Designing a minibinder for a DjlA N-terminal domain protein

The target is the co-chaperone DjlA N-terminal domain-containing protein from Myxococcota.

Target sequence: MNFDPSSLLKNFGAGELRALVETMVLAADADGEFTDDERQQLVASIQGLAKGTEHESALSGEALAKLMASIEQKLASDGRAKRIAIIKDRLVGEGAHQAALGLAIVVTAADGIVRTSERELLFDLAEAFEIDQDTAADMVRQITRG

Starting binder: MRSEKRFLLAIILILVLYILSKVGADDPKKVIRAIIKYARMMRKNWKRIVEARKNPGVSPEEVAELLAESKNSEEFKEKLRKLVEEKKREREQ

The predicted pose of the binder on its target:
Amino acid sequence: MNFDPSSLLKNFGAGELRALVETMVLAADADGEFTDDERQQLVASIQGLAKGTEHESALSGEALAKLMASIEQKLASDGRAKRIAIIKDRLVGEGAHQAALGLAIVVTAADGIVRTSERELLFDLAEAFEIDQDTAADMVRQITRG
Amino acid sequence: MRSEKRFLLAIILILVLYILSKVGADDPKKVIRAIIKYARMMRKNWKRIVEARKNPGVSPEEVAELLAESKNSEEFKEKLRKLVEEKKREREQ
């Protein structure tokens, strides 16, 4: 079976993709160290995935730059709880919520250390997604277990 | 350390899209298991992935494909080693 990143995007609406991107941004920014270079790197990668697909204009470099700035501005004005609720509403299905939580865990725990602010974010996501706290804690343990 | 984890953001996103595409959003137990599997494979090969991304510059898509094709961390390690060797030989020619 061929792994084709561009055909993966065909299965998702723009709202779902934006919700997953926002989840990543919340997770990456939980410790306050998400730099402009890291944002540009993420933008370039998403743009590369979208190239040649129906999403290309919606996920252009300009559109993604505006999305990244909008996510950060709205987080500052709306607060985290409201942004998480919007993410939940844009992702349809318990599997999508589990995937978003898993994405956040991998982003925060990739180096094997989960800081207090990152742990608080993960539990806020789990609560909003109606994922049992024991399930969320087990995911963290299994992903960080060496 | 922090720049290393952000170096992998695109790989993680691609894998999440792959998992949701293959498993579907209505089987959360399978989604959880797949995420744990790939996350652990990435963690065990963390330094290798970061180095391959820097030199010779293996793309996030290529890494995600190798992760998706691999049964376990050891198989991934070997496939990544081969890809890195292939790309280095291409640069030397």

All structures and effects on binding described here are computed predictions, not laboratory measurements.

1. The first step pairs I35A with E65K, and the predicted verdict is strongly affinity-reducing. In the starting design, our first reference, binder Ile35 rests against target Ala99 and Gly102, while Glu65 touches target Phe3. The variant cannot be placed reliably, so there are no new contacts to compare. Such small target residues plausibly need a bulky partner, which alanine cannot supply.

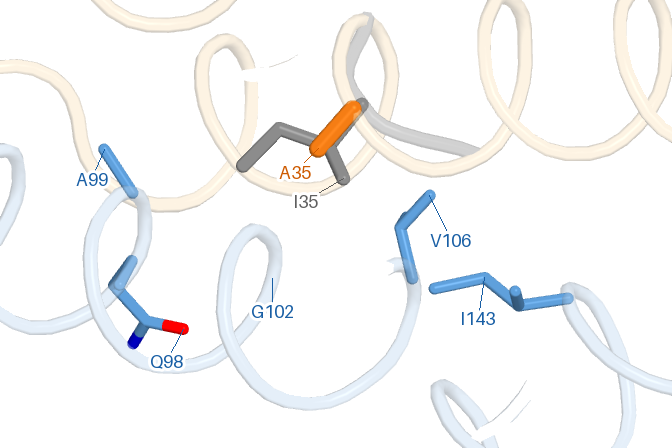
I35A near target Ala99 and Gly102, with the old side chain gray, the new one orange and target residues blue. In every panel, a dashed line is a polar contact in that particular model; the text goes by what most predictions agree on, which may be fewer bonds.

2. Under R6A and I14A, predicted affinity goes up. Ala6 keeps the arginine's contact with target Glu38 and adds Gln41, while Ala14 gives up target Leu49 and only grazes Phe3. Binder Lys5 trades its salt bridge with target Asp31 for backbone hydrogen bonds to Ala28 and Glu33. Smaller side chains may let the first helix settle differently. This design becomes the reference.

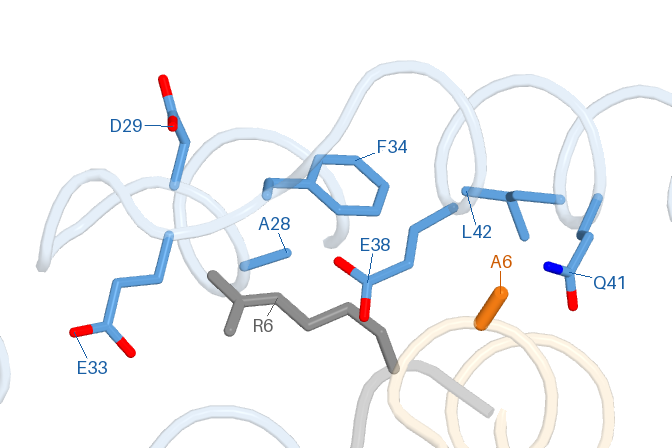
R6A with target Glu38 and Gln41.

3. Modelled affinity after K5R and R43K stands above that of the reference. Arg5 loses the hydrogen bond to target Glu33 but keeps the one to Ala28, touches Ala110 and forms a salt bridge with Glu38, a natural partner for its positive charge. At binder position 43, the backbone hydrogen bond moves from target Ala109 to Thr144. Either substitution could be responsible, and both carry forward.

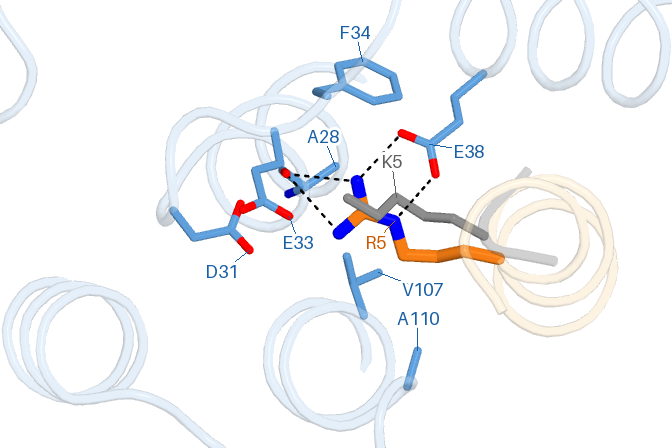
K5R among target Ala28, Glu33, Glu38 and Ala110.

4. R40Q with E65K is predicted to be affinity-neutral. Gln40 keeps the hydrogen bond to the backbone of target Gln142 and removes a positive charge near target Arg145, without evident benefit. Lys65 touches target Phe3 as the glutamate does. That tolerance points toward I35A as the trouble in step 1. The reference stays.

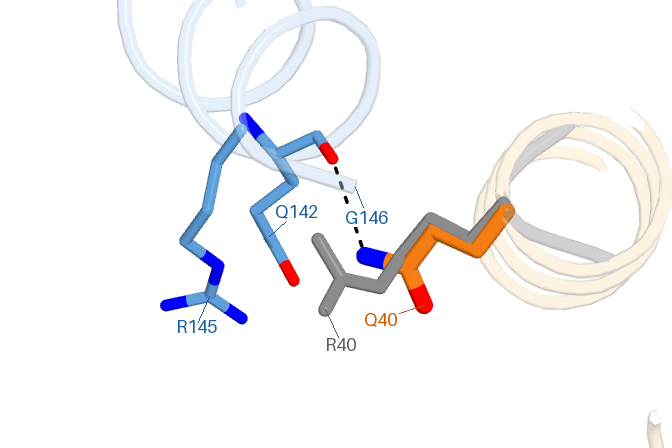
R40Q beside target Gln142 and Arg145.

5. With L17W and Y18L, computed affinity goes down sharply. Binder Leu17 sits against target Phe12, whereas the tryptophan leaves it for target Leu8, Leu9, Leu17 and Leu49. Leu18 retains the tyrosine's partners, target Phe3 and Leu8. Binder Leu9 also loses target Leu42, so the large ring may be unsettling the helix. Neither substitution is kept.

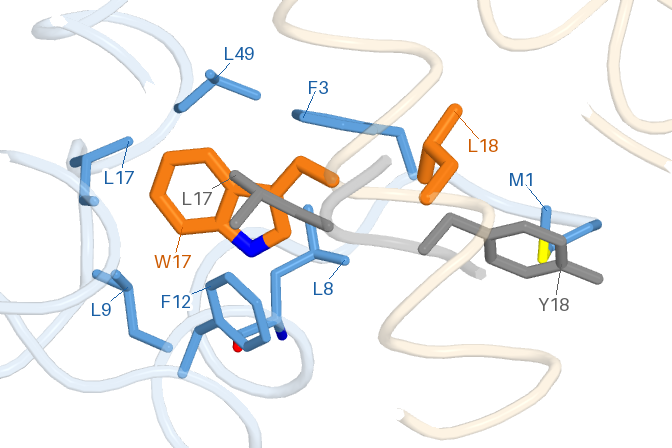
L17W and Y18L among target Phe3, Leu8, Leu9, Phe12, Leu17 and Leu49.

6. Predicted affinity after L20Y and E69Q falls far below the reference. Binder Leu20 nestles among target Phe12, Ala96 and Ala99, but the tyrosine loses Ala99 and reaches toward Asn11. Position 69 makes no lasting contact either way, so the likelier cause is a large, polar-tipped ring in a space suited to leucine.

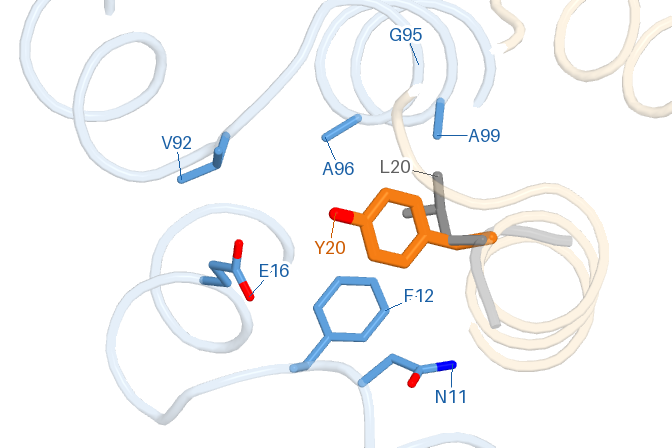
L20Y with target Asn11, Phe12, Ala96 and Ala99.

7. The model marks V16Y with A39M as strongly affinity-reducing. Binder Val16 lies against target Leu20 and Leu103. Tyr16 leaves that Leu20 and hydrogen-bonds to the backbone of target Ala99 and Leu103, while position 39 swaps target Ile143 for Val106. Neighboring hydrophobic contacts disappear too, suggesting that the added bulk crowds a snug interface.

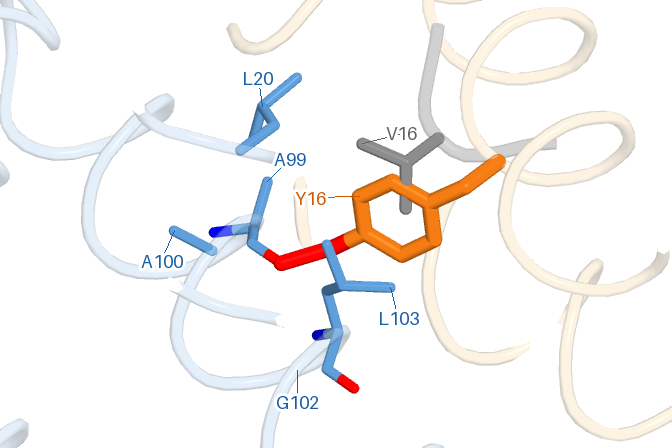
V16Y with target Leu20, Ala99 and Leu103.

8. Under R2V and A10Q, expected affinity drops. Binder Arg2 forms salt bridges with target Glu33 and Asp111, while valine merely touches Gln41. Gln10 gains a hydrogen bond to the backbone of target Gln41, where alanine makes only glancing contacts nearby. The new bond may not repay the lost charge pairing.

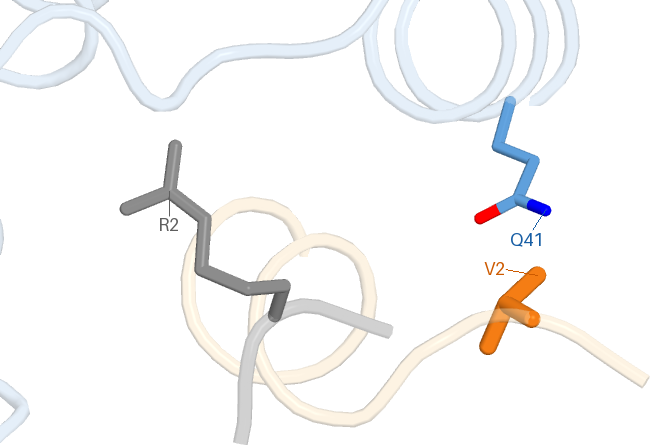
R2V near target Gln41, with the old binder overlaid on the new pose.

9. Affinity after R2K and A64L is predicted to sit below the reference. Lys2 keeps the positive charge and the contact with target Glu38, yet makes neither salt bridge. Leu64 adds target Leu8 to the alanine's contact with Phe3. Arginine's longer reach and broader charged tip may matter at position 2.

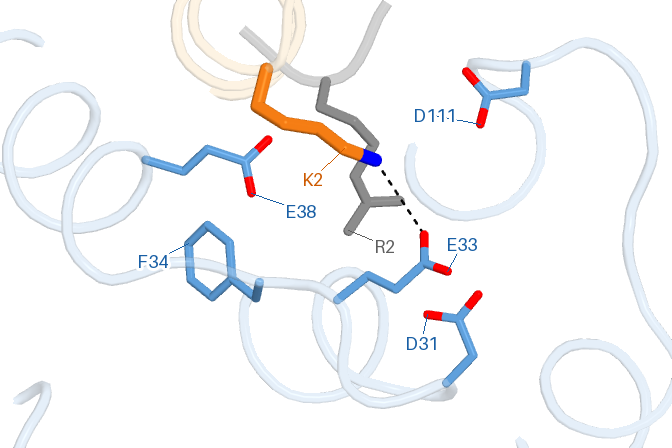
R2K with target Glu33, Glu38 and Asp111.

10. R2K with S21K comes out as affinity-reducing in the prediction. This time Lys2 finds no stable partner. Lys21 hydrogen-bonds to target Ser7 and lies along Met1 and Leu8, more than the serine's light touch achieves. The missing Arg2 salt bridges are again a plausible cost, though Lys21 could contribute.

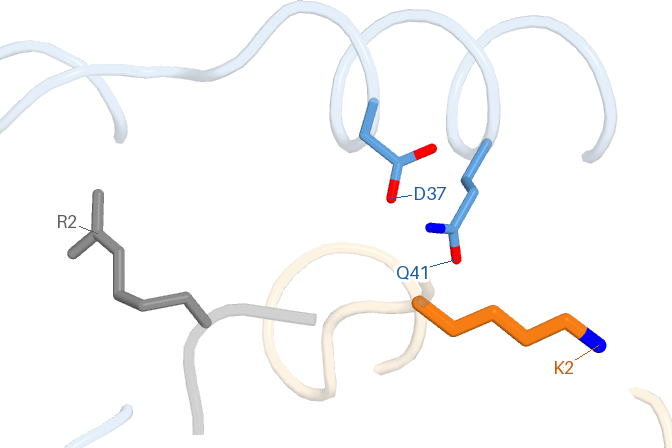
R2K near target Asp37 and Gln41, with the old binder overlaid on the new pose.

11. Under L17E and R53L, modelled affinity falls steeply, and no dependable binding arrangement emerges. In the reference, binder Leu17 meets target Phe12 and Arg53 hydrogen-bonds to target Gln41. Glutamate would put a charge into hydrophobic surroundings, and leucine's side chain cannot make that bond. Either could hurt.

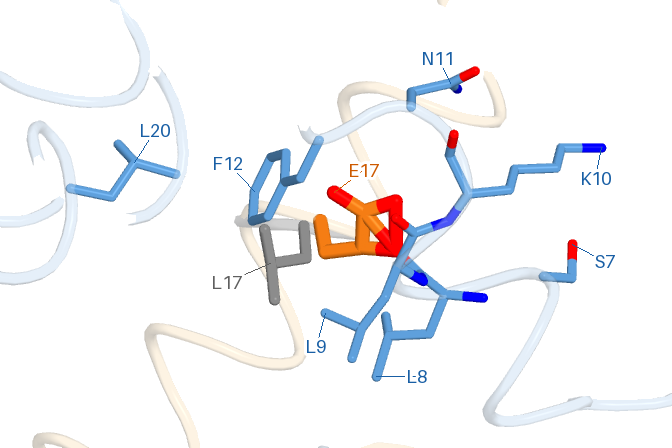
L17E near target Leu8, Leu9 and Phe12.

12. Computed affinity after Y18F and P28I stands far below the reference. Phe18 keeps target Phe3 and Leu8 and adds Met1, while Ile28 keeps the proline's partners, target Glu94 and Gln98. These contacts do not explain so large a drop. Proline may help shape the start of the binder's second helix.

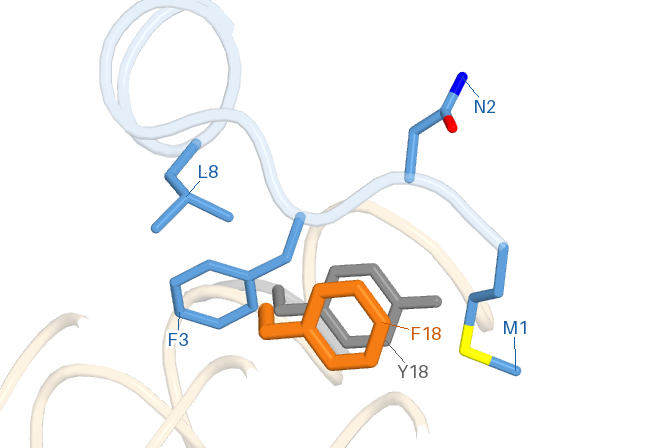
Y18F with target Met1, Phe3 and Leu8.

13. The forecast for R2A with A64E is strongly affinity-reducing. Ala2 gives up both salt bridges and touches target Gln41 instead. Glu64 only brushes target Phe3, whose nonpolar ring probably suits the original alanine better than a charge. Binder Arg53 also loses its hydrogen bond to Gln41. The reference is still the step 3 design.

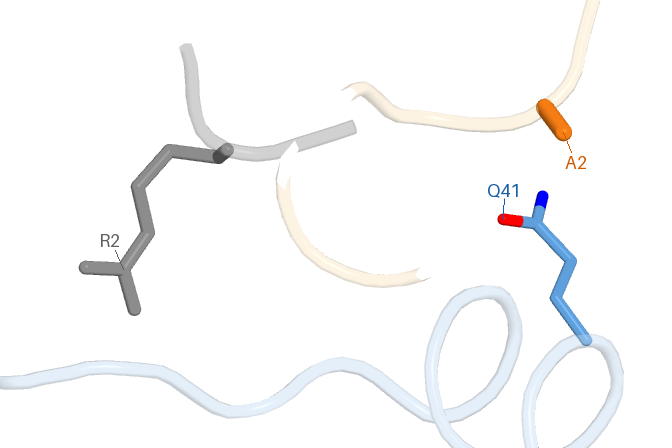
R2A near target Gln41, with the old binder overlaid on the new pose.

14. Under S21N and A25R, predicted affinity rises. Asn21 replaces the serine's faint contacts with hydrogen bonds to target Asn11 and the backbone of Leu8. Ala25 bonds only through its backbone, to target Glu94 and Gly95. Arg25 keeps the Gly95 bond, lies against Phe12 and Val92, hydrogen-bonds to the Val92 backbone and forms a salt bridge with Glu16. Its nonpolar stem and charged tip both seem useful. This becomes the reference.

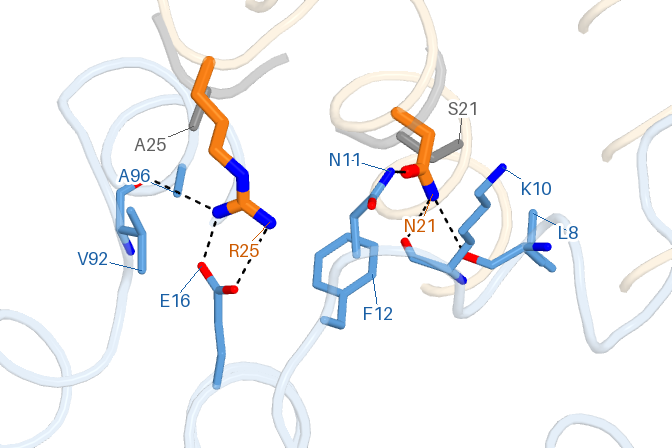
A25R and S21N with target Leu8, Asn11, Phe12, Glu16 and Val92.

15. Expected affinity after E61V and A68L lies below the reference. Binder Glu61 grazes target Phe3 and Leu49, and valine grazes only Leu49. Leu68 meets Phe3 just as alanine does. The extra hydrophobic bulk finds no new partner, but the contacts offer no clear reason for the decline.

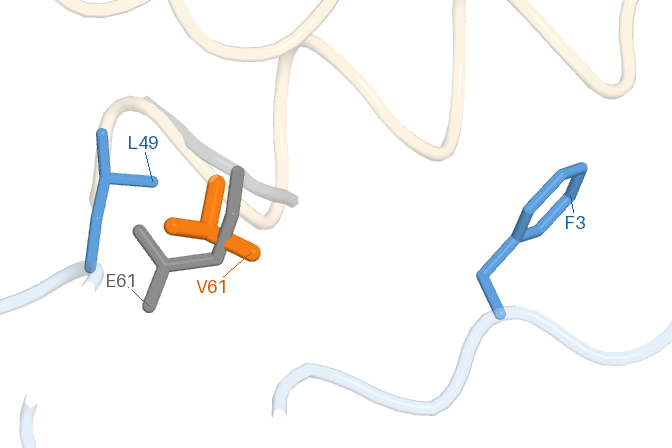
E61V beside target Phe3 and Leu49.

16. R25A with K71E is predicted to be affinity-reducing. Ala25 retains only the backbone bond to target Gly95, giving up Phe12, Glu16 and Val92. Binder position 71 has no persistent contact before or after. This supports a real role for Arg25 in step 14, although the charge reversal at 71 could also count.

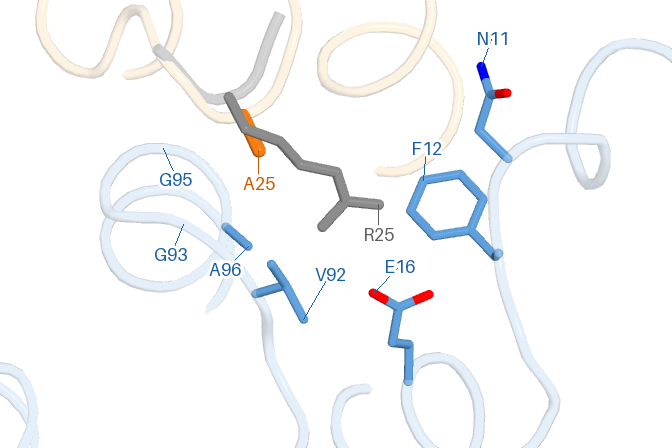
R25A with target Phe12, Glu16, Val92 and Gly95.

17. Under K54R and E61A, computed affinity holds steady. Neither residue at binder position 54 engages the target consistently, and Ala61 only skims target Phe3, much like the glutamate. Both positions appear peripheral, and the reference is unchanged.

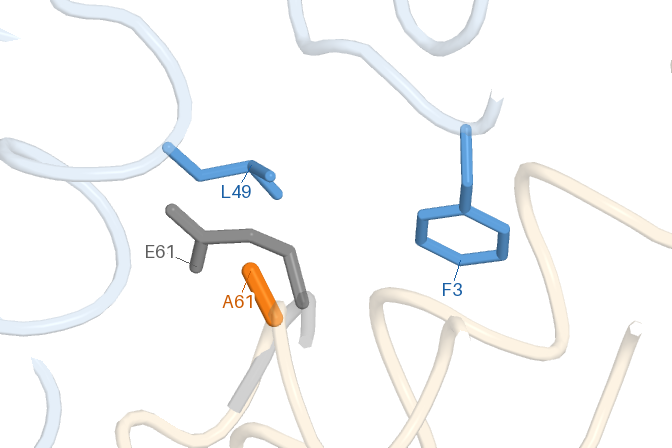
E61A near target Phe3 and Leu49.

18. Predicted affinity after A6S and L20W stands far below the reference. Ser6 keeps target Glu38 and Gln41 and adds a hydrogen bond to the latter. Trp20 keeps the leucine's partners and adds target Leu20, but binder Arg25 loses its hydrogen bond to target Val92. As with tyrosine in step 6, the ring may be too large here.

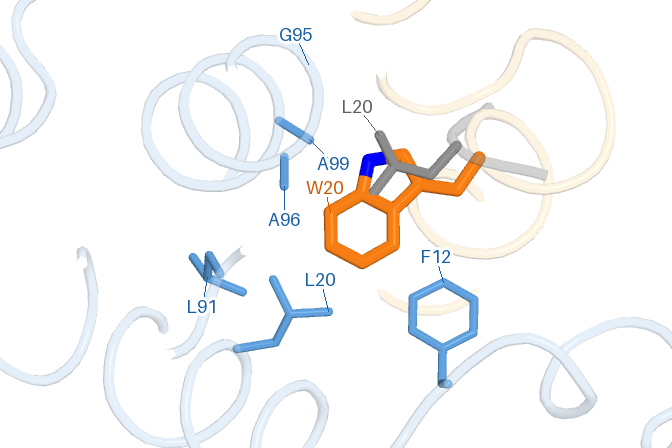
L20W among target Phe12, Leu20, Ala96 and Ala99.

The best design overall comes from step 14 and carries K5R, R6A, I14A, S21N, A25R and R43K. It is predicted to bind far better than the starting design, with a confidently modelled interface.

Final binder: MRSERAFLLAIILALVLYILNKVGRDDPKKVIRAIIKYARMMKKNWKRIVEARKNPGVSPEEVAELLAESKNSEEFKEKLRKLVEEKKREREQ

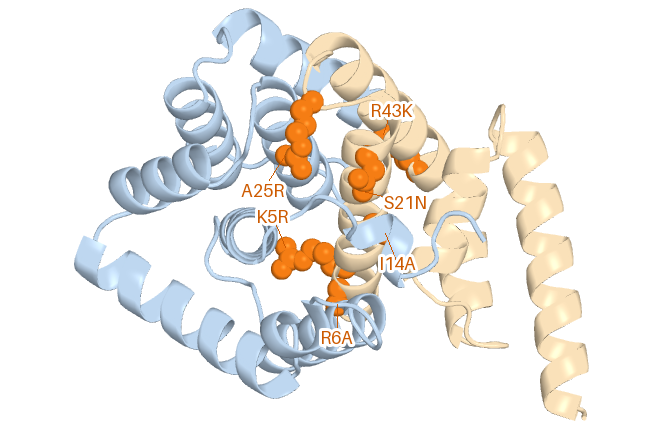
The final complex, with the target pale blue, the binder pale orange and side chains that differ from the start as orange spheres.

So what does this target want? The predictions favor a core of medium-sized aliphatic side chains. Binder Leu9, Ile12, Leu13 and Val16 cover target Leu20, Met24, Leu42, Ile46, Leu103, Val106 and Val107. Binder Leu17 and Leu20 meet target Phe12, and Ile35 covers Ala99 and Gly102. Tyr18 and Pro28 are worth retaining, and small residues serve well at binder positions 6 and 14.

Around that core, the predictions favor polar side chains with specific partners: Arg5 for target Glu38, Asn21 for Asn11, Arg25 for Glu16 and Val92, and Lys43 for the backbone near Thr144. Arg2 also looks worth keeping, since every variant without it fares worse, although it is not among the final model's steady contacts.

The predictions disfavor aromatic rings at binder positions 16, 17 and 20, negative charge at 17 and 64, and alanine at 35. Because all substitutions come in pairs, these single-position lessons remain inferences.